The most distinctive residue of this site was a proline. It sat in a loop of the target, a STAS domain-containing protein, and much of the starting binder, a nanobody, gathered around it. The structures and the verdicts on binding in this talk came from computer prediction; none was measured at the bench.

The target chain, possibly one domain of a longer protein, read: MSEHALERINGVSWPPPSDHAHLYAGAGLLLVELRGDIDLAAVLHVHPWLDSVAALPARLYIVDLRPTTFIDSNGLGMVLRFRERVGRADMDFGLLCTRHTHRLLRAHGAWDVLSPAATLGEVLAGRRRRSAR

The starting nanobody read: QVQLQESGGGLVQPGGSLRLSCAASGDISSYHIMGWYRQSPGKQRELVATIFRDGSTSHVYSVKGRFTISRENAKNAWYLQMNSLKPEDTGVYYCHAFRSPSNQSWGQGTQVTVSS

Predicted complex (target, then binder):
């Protein structure tokens, strides 16, 4: 499956989360793309928007951290809260990140909870094995 | 915002089938997400199945292989085909349409009862 198949959802009436977050839909999933510096200032704007996203009718949510230039413990905390909210609704969660985020994930003990992957294909391969049970 | 109306619910025996329909009052081709939720007695409303604007679908694990969501843009409608029904599928089924966080619509619900 190609990431190029996903359509960006434009929230004209939505309080905009700035350029820090974009929502994409398609291929059976929702993808939240986080971009730029994801620190406390960004979290203040993005967090309420993520609460709205978690309420959407999707079975699989993906948070994509690959376009971030920086993410700190506030940004990671926001992602963990989003994952927890999605998990309460019995929905699947996946995380995309690059290697430079791995240290933060391990330092916060978040590696196993978030199960990071490098590509969308890796996230979907893991989900396929779970669904086959 | 479009208005949504479910139909096709009813009483059916275990192993039976039902087809739910959601009719929209206007054009749904610009909506990104259309879905079905259900609410069983004493439980929270839960997602059942989703169809995206690109035609892709997803289903929760408990209904995968038994339920199929589909969409018919020409009729401004989407459907839930429910096969191999079980008593635990009993509940009120709601359709939902999403264009943006501020432009969402819900139907009024249709009762599905699976009982011998």
């Amino acid at each position: 499956m190609s990431e190029h198949a996903l359509e960006r959802i434009n929230g004209v009436s939505w309080p905009p989360p700035s350029d820090h977050a974009h929502l994409y839909a398609g291929a059976g999933l929702l993808l939240v793309e986080l971009r730029g510096d994801i620190d406390l200032a960004a979290v203040l704007h993005v967090h309420p928007w993520l609460d709205s996203v978690a309420a959407l009718p999707a079975r699989l949510y993906i948070v994509d951290l690959r376009p971030t230039t920086f993410i700190d413990s506030n940004g990671l905390g926001m992602v963990l809260r989003f994952r927890e909210r999605v998990g309460r609704a019995d929905m699947d969660f996946g995380l995309l990140c690059t290697r430079h985020t791995h240290r933060l994930l391990r330092a916060h003990g978040a590696w196993d909870v978030l199960s990071p992957a490098a590509t969308l294909g890796e996230v979907l391969a893991g989900r396929r094995r779970r669904s086959a049970r | 915002q479009v208005q949504l109306q479910e139909s096709g619910g009813g009483l059916v025996q275990p192993g039976g089938s039902l087809r739910l329909s959601c009719a929209a009052s206007g054009d749904i081709s610009s909506y990104h997400i259309m879905g079905w939720y259900r609410q069983s007695p004493g439980k929270q409303r839960e997602l059942v199945a989703t169809i995206f604007r690109d035609g892709s679908t997803s289903h929760v694990y408990s209904v995968k292989g038994r339920f199929t969501i589909s969409r018919e843009n020409a009729k401004n409608a989407w459907y839930l085909q429910m096969n191999s029904l079980k008593p635990e599928d009993t509940g009120v089924y709601y359709c939902h349409a999403f264009r943006s966080p501020s432009n969402q619509s819900w139907g009024q619900g249709t009762q599905v009862t699976v009982s011998s």

Both chains are numbered straight through from the first residue shown, so the nanobody numbers are not those of a standard antibody scheme. The proline was P57 of the target. In the starting model the binder's I33, Y37, L47, T50 and H96 all lay against it. Nearby, binder F52 covered the target's A25, G26, G28, L29 and L30, while D54 and S56 hydrogen-bonded to the backbone of the A27 and G28 stretch. Binder R53 made a salt bridge with the target's E7, F98 rested on I9 and L56, and P101 lay on W14. That design was the first parent.

The first candidate carried three replacements, D54Y, H96N and S100P. In the parent, D54 lay against the target's G26 and hydrogen-bonded to the backbone of A27, H96 rested on P57, and S100 only grazed N10. What the trio was predicted to do to binding, relative to the parent, was reduce it, and by a lot. The model settled on no clear way of binding, so there were no new contacts to read. Tyrosine is far bulkier than aspartate and may not have fitted against G26, but the three changes can't be separated. The parent stayed.

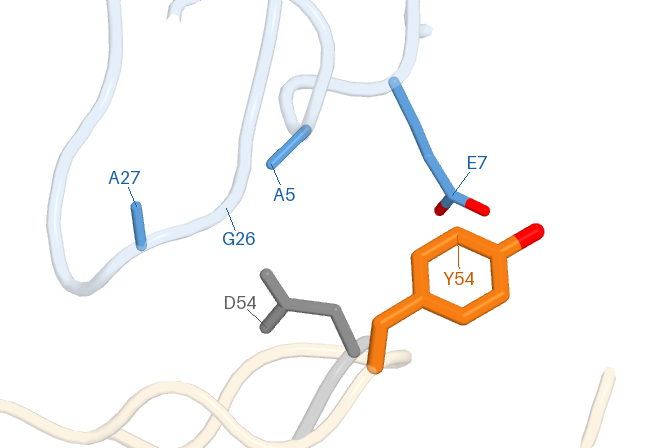
Close-up of D54Y laid onto the earlier pose, with the old side chain in gray, the new one in orange, and the target's A5, E7, G26 and A27 in blue. Throughout, dashed lines are the polar contacts of just the one model drawn; a bond that most other predictions lack is treated as absent in the text.

The next candidate paired F52Y with P101F. F52 had covered the strand and loop from A25 to L30, and P101 had touched W14. The interface with the target after these two replacements was predicted to be plausibly more stable, a plain gain, and the pair became the new parent. The binder shifted in its pose. Y52 now lay on G28 and hydrogen-bonded to the backbone of P57, while F101 had moved in among S13, L23, W49, S52, V53 and L56. Y37 let go of P57, and L47 lost A58 and M91. A large aromatic ring probably suited that mostly greasy pocket better than a small proline, though the two changes came together.

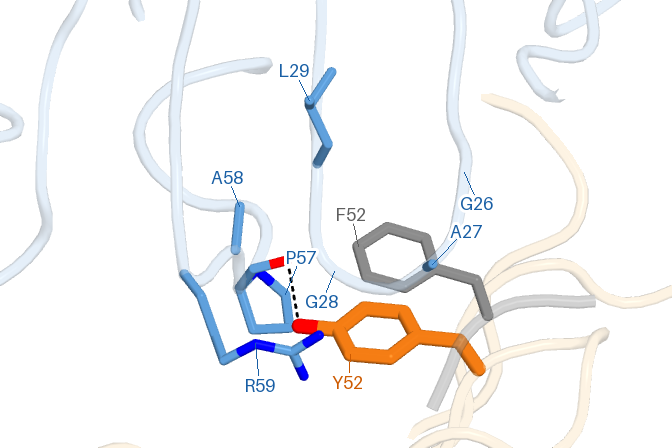
Close-up of F52Y, with the target's G26, A27, G28, L29, P57, A58 and R59.

From that parent came S100H with F101T. S100 brushed the target's I9, N10 and G11, and F101 filled the pocket just described. Owing to this pair, the complex was predicted to weaken severely, and the parent was kept. No dependable pose emerged. Threonine is smaller and more polar than phenylalanine, so it may have left the pocket poorly filled; how much the histidine contributed is unknown.

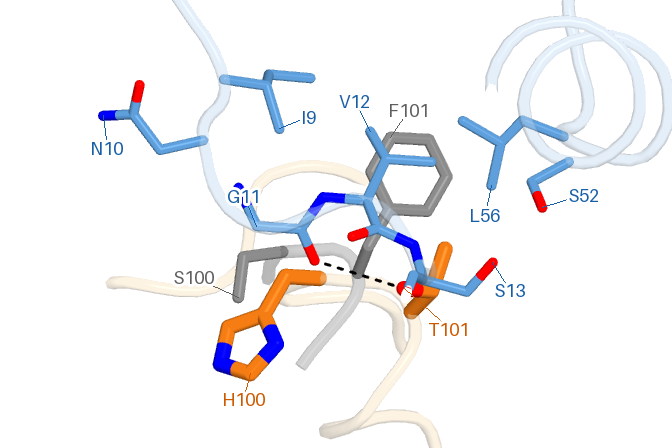
Close-up of S100H and F101T, with the target's I9, N10, G11, V12, S13, S52 and L56.

F98N and F101D came next. F98 lay on the target's I9 and L56, and F101 sat in its pocket beside W49 and V53. For binding to the target, the pair was predicted to be strongly detrimental, and the parent held. Again the model gave no pose to trust. Both replacements swapped a greasy ring for something polar, one of them charged, where the target offered mainly greasy surface. That is a likely reason, shared between the two.

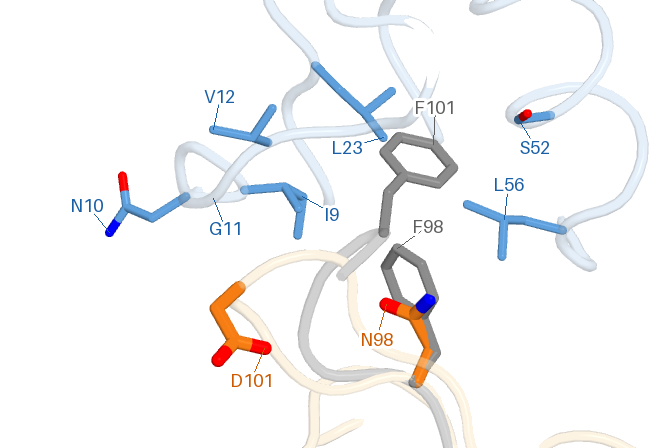
Close-up of F98N and F101D laid onto the earlier pose, with the target's I9, N10, G11, V12, L23, S52 and L56.

Another triple followed: R53D, F98P and F101L. R53 held the salt bridge with the target's E7, F98 covered I9 and L56, and F101 kept its place in the pocket. What this candidate was expected to do to binding was reduce it, again by a wide margin, so the parent was unchanged. No settled pose was found. R53D would have set a negative charge where a positive one had faced E7, which may have hurt, but any of the three could have been to blame.

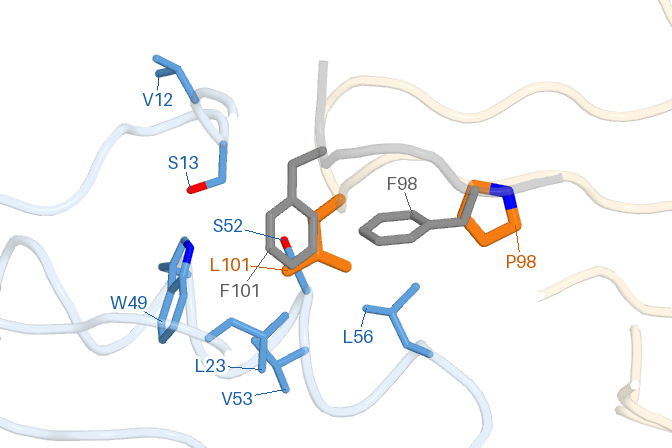
Close-up of F98P and F101L laid onto the earlier pose, with the target's V12, S13, L23, W49, S52, V53 and L56.

Then came a single replacement, S100N, at the serine that grazed I9, N10 and G11. The interface after S100N was predicted to be plausibly as stable as before, and the parent was not replaced. N100 did reach further than serine: it hydrogen-bonded to the backbone of the target's N10 and lay against N10 and G11. One extra polar contact at this loop perhaps added too little to show.

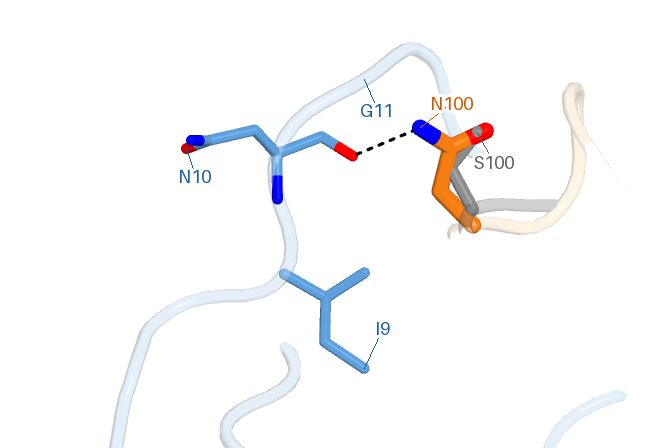
Close-up of S100N, with the target's I9, N10 and G11.

The same serine was then changed to arginine, S100R, with nothing else altered. Owing to S100R, the complex was predicted to weaken greatly, and the parent remained. The model offered no reliable contacts. Here the effect belonged to one residue: arginine is long and positively charged, and this loop of the target already carries R8, so bulk or like charge may have been the trouble.

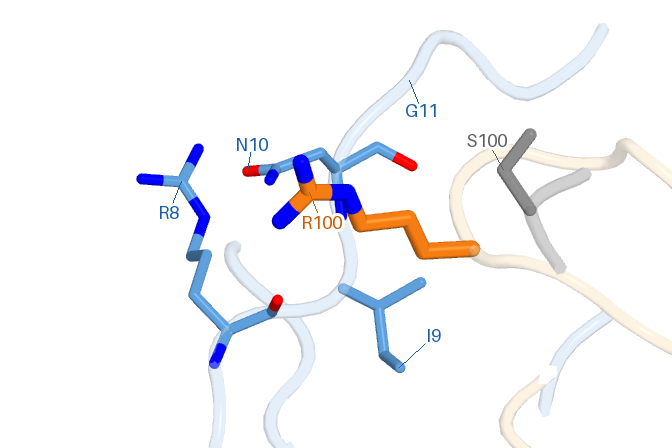
Close-up of S100R laid onto the earlier pose, with the target's R8, I9, N10 and G11.

I33L was another single change. I33 rested on the target's L56 and P57. For binding, I33L was predicted to be neutral, and the parent stayed as it was. The pose moved, and L33 ended with no lasting contact on the target. Isoleucine and leucine are alike in size and greasiness, which fits a neutral result, but the contacts don't explain how the shifted pose held its own.

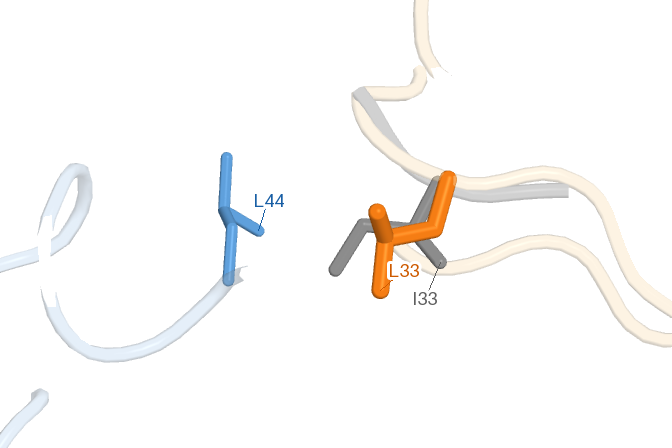
Close-up of I33L, the old binder laid onto the new pose, with the target's L44.

Next, I33L and S100N were combined with S29L. S29 had no steady contact with the target; I33 and S100 touched P57 and the N10 loop as before. What this triple was predicted to do to binding was improve it, plainly, and it became the parent. L33 now lay on L30 and P57, and N100 hydrogen-bonded to the backbone of N10 and rested on G11. Y37 regained P57, L47 regained A58 and M91, and F101 gave up L23. L29 still touched nothing steadily. Since I33L and S100N had each been neutral alone, the gain may have come from the combination or from S29L, and the contacts don't say which.

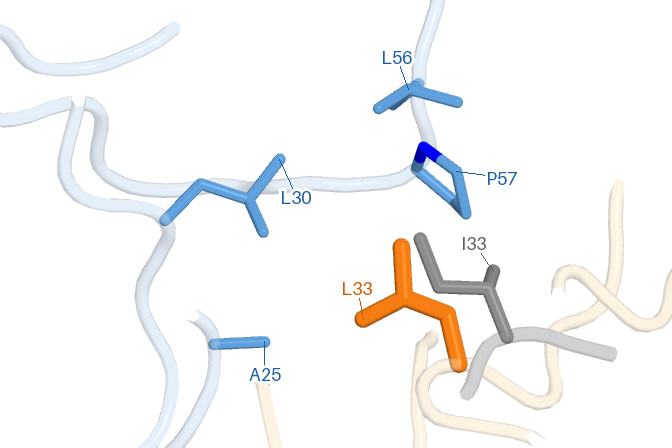
Close-up of I33L, with the target's A25, L30, L56 and P57.

Y52F and F98D were tried on this new parent. Y52 now lay along A25, G26, G28 and L29 and hydrogen-bonded to the backbone of G28 and L29; F98 still covered I9 and L56. The interface after this pair was predicted to be plausibly far less stable, so the parent was retained. No clear pose came back. Aspartate would have put a charge against two greasy residues, I9 and L56, which makes F98D a natural suspect, though not a proven one.

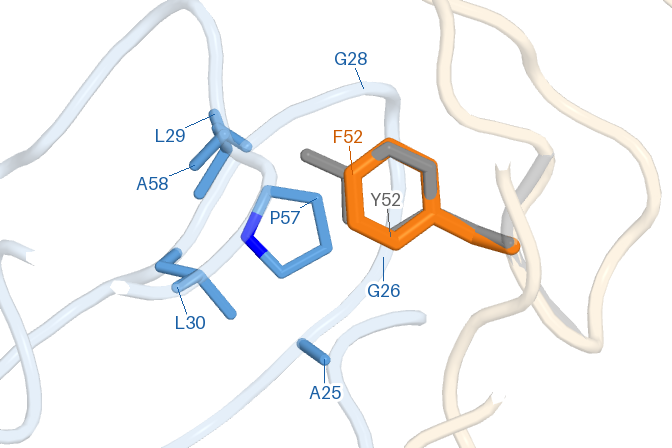
Close-up of Y52F laid onto the earlier pose, with the target's A25, G26, G28, L29, L30, P57 and A58.

A triple followed, H32A, S56Y and S58D. H32 lay on the target's I9, S56 hydrogen-bonded to the backbone of A27 and G28, and S58 rested on R59. Owing to these replacements, the complex was predicted to stay about as strong as before, and the parent was kept. A32 only skimmed I9. Y56 covered A27, G28 and R59 and hydrogen-bonded to R59, while D58 merely brushed that arginine. Elsewhere L33 traded L30 for L56, Y52 hydrogen-bonded to the backbone of P57, F101 regained L23, and Y37 and L47 slipped off P57 and A58 respectively. Gains from the larger tyrosine may have offset losses from the small alanine.

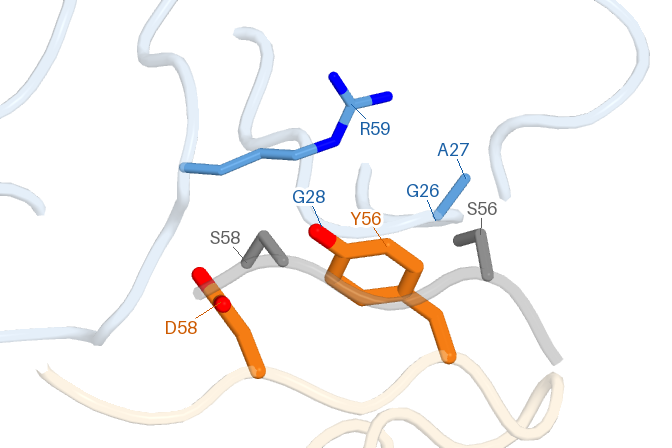
Close-up of S56Y and S58D, with the target's G26, A27, G28 and R59.

L33I came back with F101P. L33 lay on L30 and P57, and F101 on W49, S52, V53 and L56. For binding to the target, the pair was predicted to be severely detrimental, and the parent stood. The model found no convincing pose. Isoleucine at 33 had matched leucine in an earlier parent, so the loss of the aromatic ring at 101 is the likelier cause.

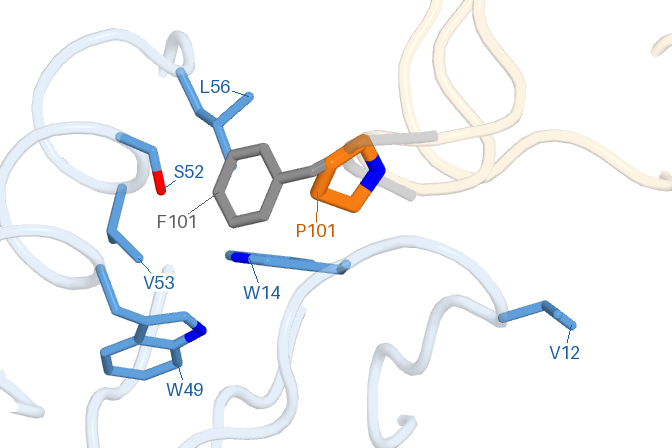
Close-up of F101P, with the target's V12, W14, W49, S52, V53 and L56.

T50P was tested alone. T50 rested on P57 and hydrogen-bonded to its backbone. What T50P was predicted to do to binding was reduce it, clearly though less drastically than some others, and the parent stayed. The binder took up a different pose, with P50 lying on W14 instead. Proline has no hydroxyl, so the side chain's hydrogen bond to P57 could not be kept, which probably mattered.

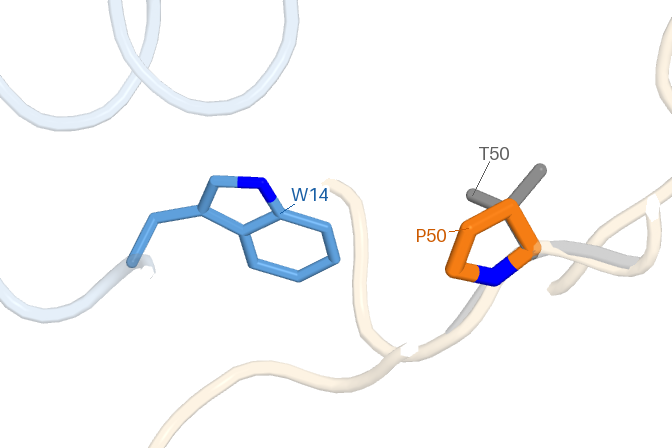
Close-up of T50P, the old binder laid onto the new pose, with the target's W14.

D54Y then returned, this time with S58F. D54 still lay against G26 and bonded to the backbone of A27, and S58 touched R59. The interface after this pair was predicted to be plausibly much less stable, and the parent was not displaced. No firm pose appeared. Both new side chains were far larger than the old ones, so crowding is a fair guess, with the blame undivided.

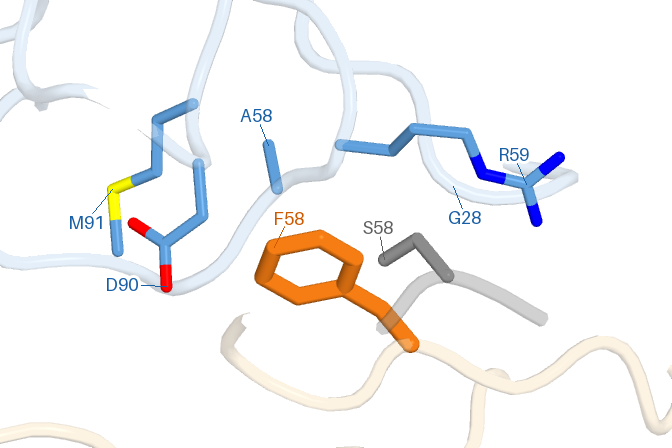
Close-up of S58F, with the target's G28, A58, R59, D90 and M91.

Y52F also returned, now beside N103S. Y52 had its contacts from A25 to L29 and its backbone hydrogen bonds to G28 and L29; N103 had no steady contact. Owing to this pair, the complex was predicted to stay intact, about level with the parent, which was kept. F52 covered the same A25, G26, G28 and L29 without the hydrogen bonds, and S103 still touched nothing steadily. The ring seems to have mattered more than the hydroxyl. This also deepened the suspicion of F98D in the earlier pair.

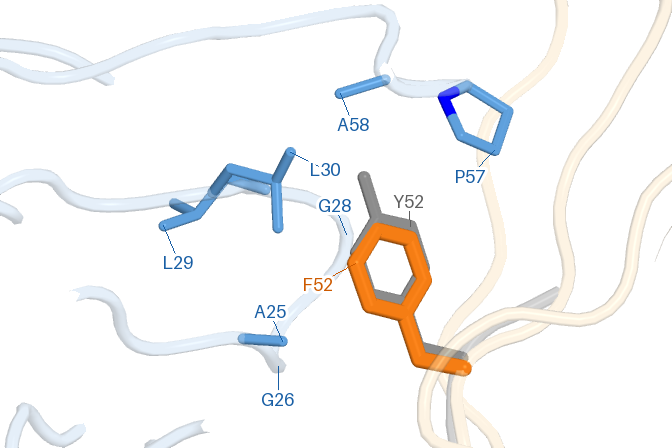
Close-up of Y52F, with the target's A25, G26, G28, L29, L30, P57 and A58.

The next candidate joined L33M, T50V and F101I. L33 rested on L30 and P57, T50 both touched P57 and bonded to its backbone, and F101 filled its pocket. For binding, the triple was predicted to be heavily detrimental, and the parent remained. No pose held up. Isoleucine is greasy but has no aromatic ring, and valine lacks threonine's hydroxyl; either loss could have contributed.

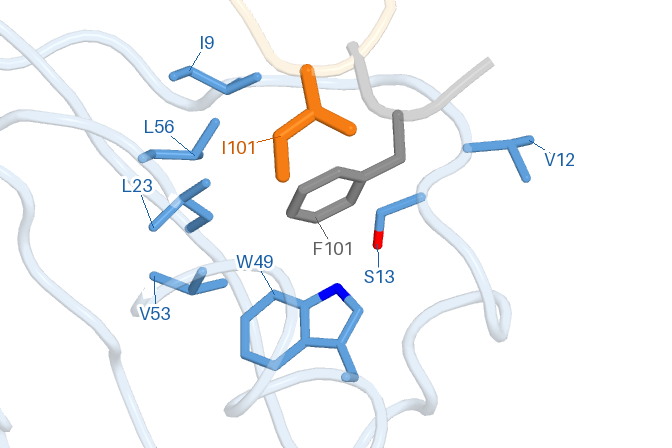
Close-up of F101I, with the target's I9, V12, S13, L23, W49, V53 and L56.

F101L put the question to that pocket on its own, where F101 lay on W49, S52, V53 and L56. What F101L was predicted to do to binding was reduce it, and drastically, so the parent stayed. Once more there was no pose to interpret. Leucine is greasy too, so greasiness alone was evidently not enough in the model; the broad, flat ring was probably what it lacked.

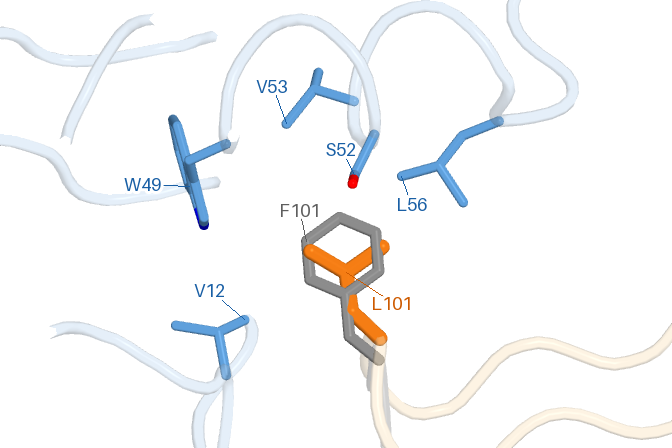
Close-up of F101L laid onto the earlier pose, with the target's V12, W49, S52, V53 and L56.

S58P changed the serine that rested on the target's R59. The interface after S58P was predicted to be plausibly more stable, a plain improvement, and the candidate became the parent. The binder's P58 covered G28 and A58 of the target as well as R59. L33 moved from L30 to L56, Y52 hydrogen-bonded to the backbone of P57, and Y37 and L47 gave up P57 and A58 respectively. Proline offers more greasy surface than serine, which may explain the gain; much the same shifts elsewhere had accompanied the neutral triple with S58D.

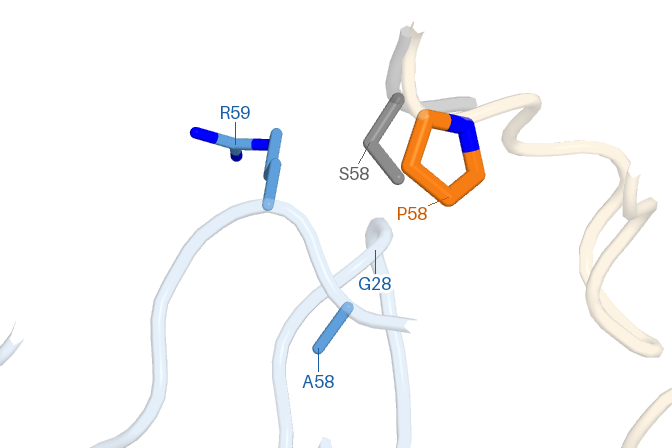
Close-up of S58P, with the target's G28, A58 and R59.

That parent was the best design overall, predicted to bind far better than the start. It carried S29L, I33L, F52Y, S58P, S100N and P101F: QVQLQESGGGLVQPGGSLRLSCAASGDILSYHLMGWYRQSPGKQRELVATIYRDGSTPHVYSVKGRFTISRENAKNAWYLQMNSLKPEDTGVYYCHAFRNFSNQSWGQGTQVTVSS

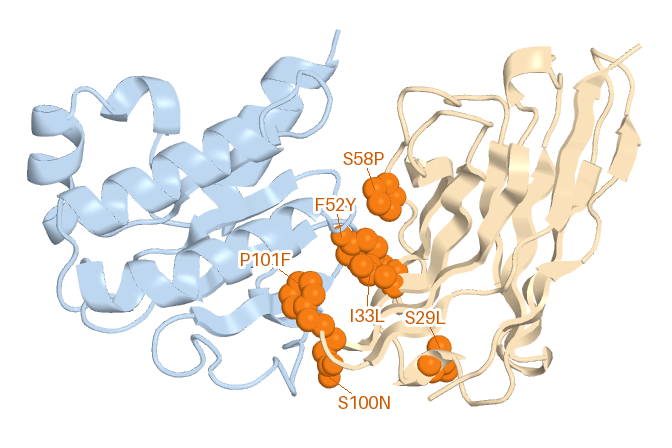
The whole final complex, with the target in pale blue, the binder in pale orange, and the side chains that differ from the start as orange spheres.

So what did this target want from a binder? Above all, the predictions favored phenylalanine at 101, set among L23, W49, S52, V53 and L56. Leucine failed there by itself, and threonine, aspartate, proline and isoleucine failed in company. F98, on I9 and L56, also looked worth keeping, since asparagine, proline and aspartate all failed there, though never alone.

Around P57, they favored threonine at 50 over proline and a greasy residue at 33, where leucine and isoleucine looked interchangeable. At 52 an aromatic ring served, with or without its hydroxyl. Beside A27, a compact aspartate at 54 was the safer choice, as tyrosine failed twice, each time with partners. R53 suited E7 by charge, but its reversal was only tried in a group. At 58, proline was favored over serine, while phenylalanine failed in a pair. Near N10, serine or asparagine fitted at 100, and arginine was to be avoided.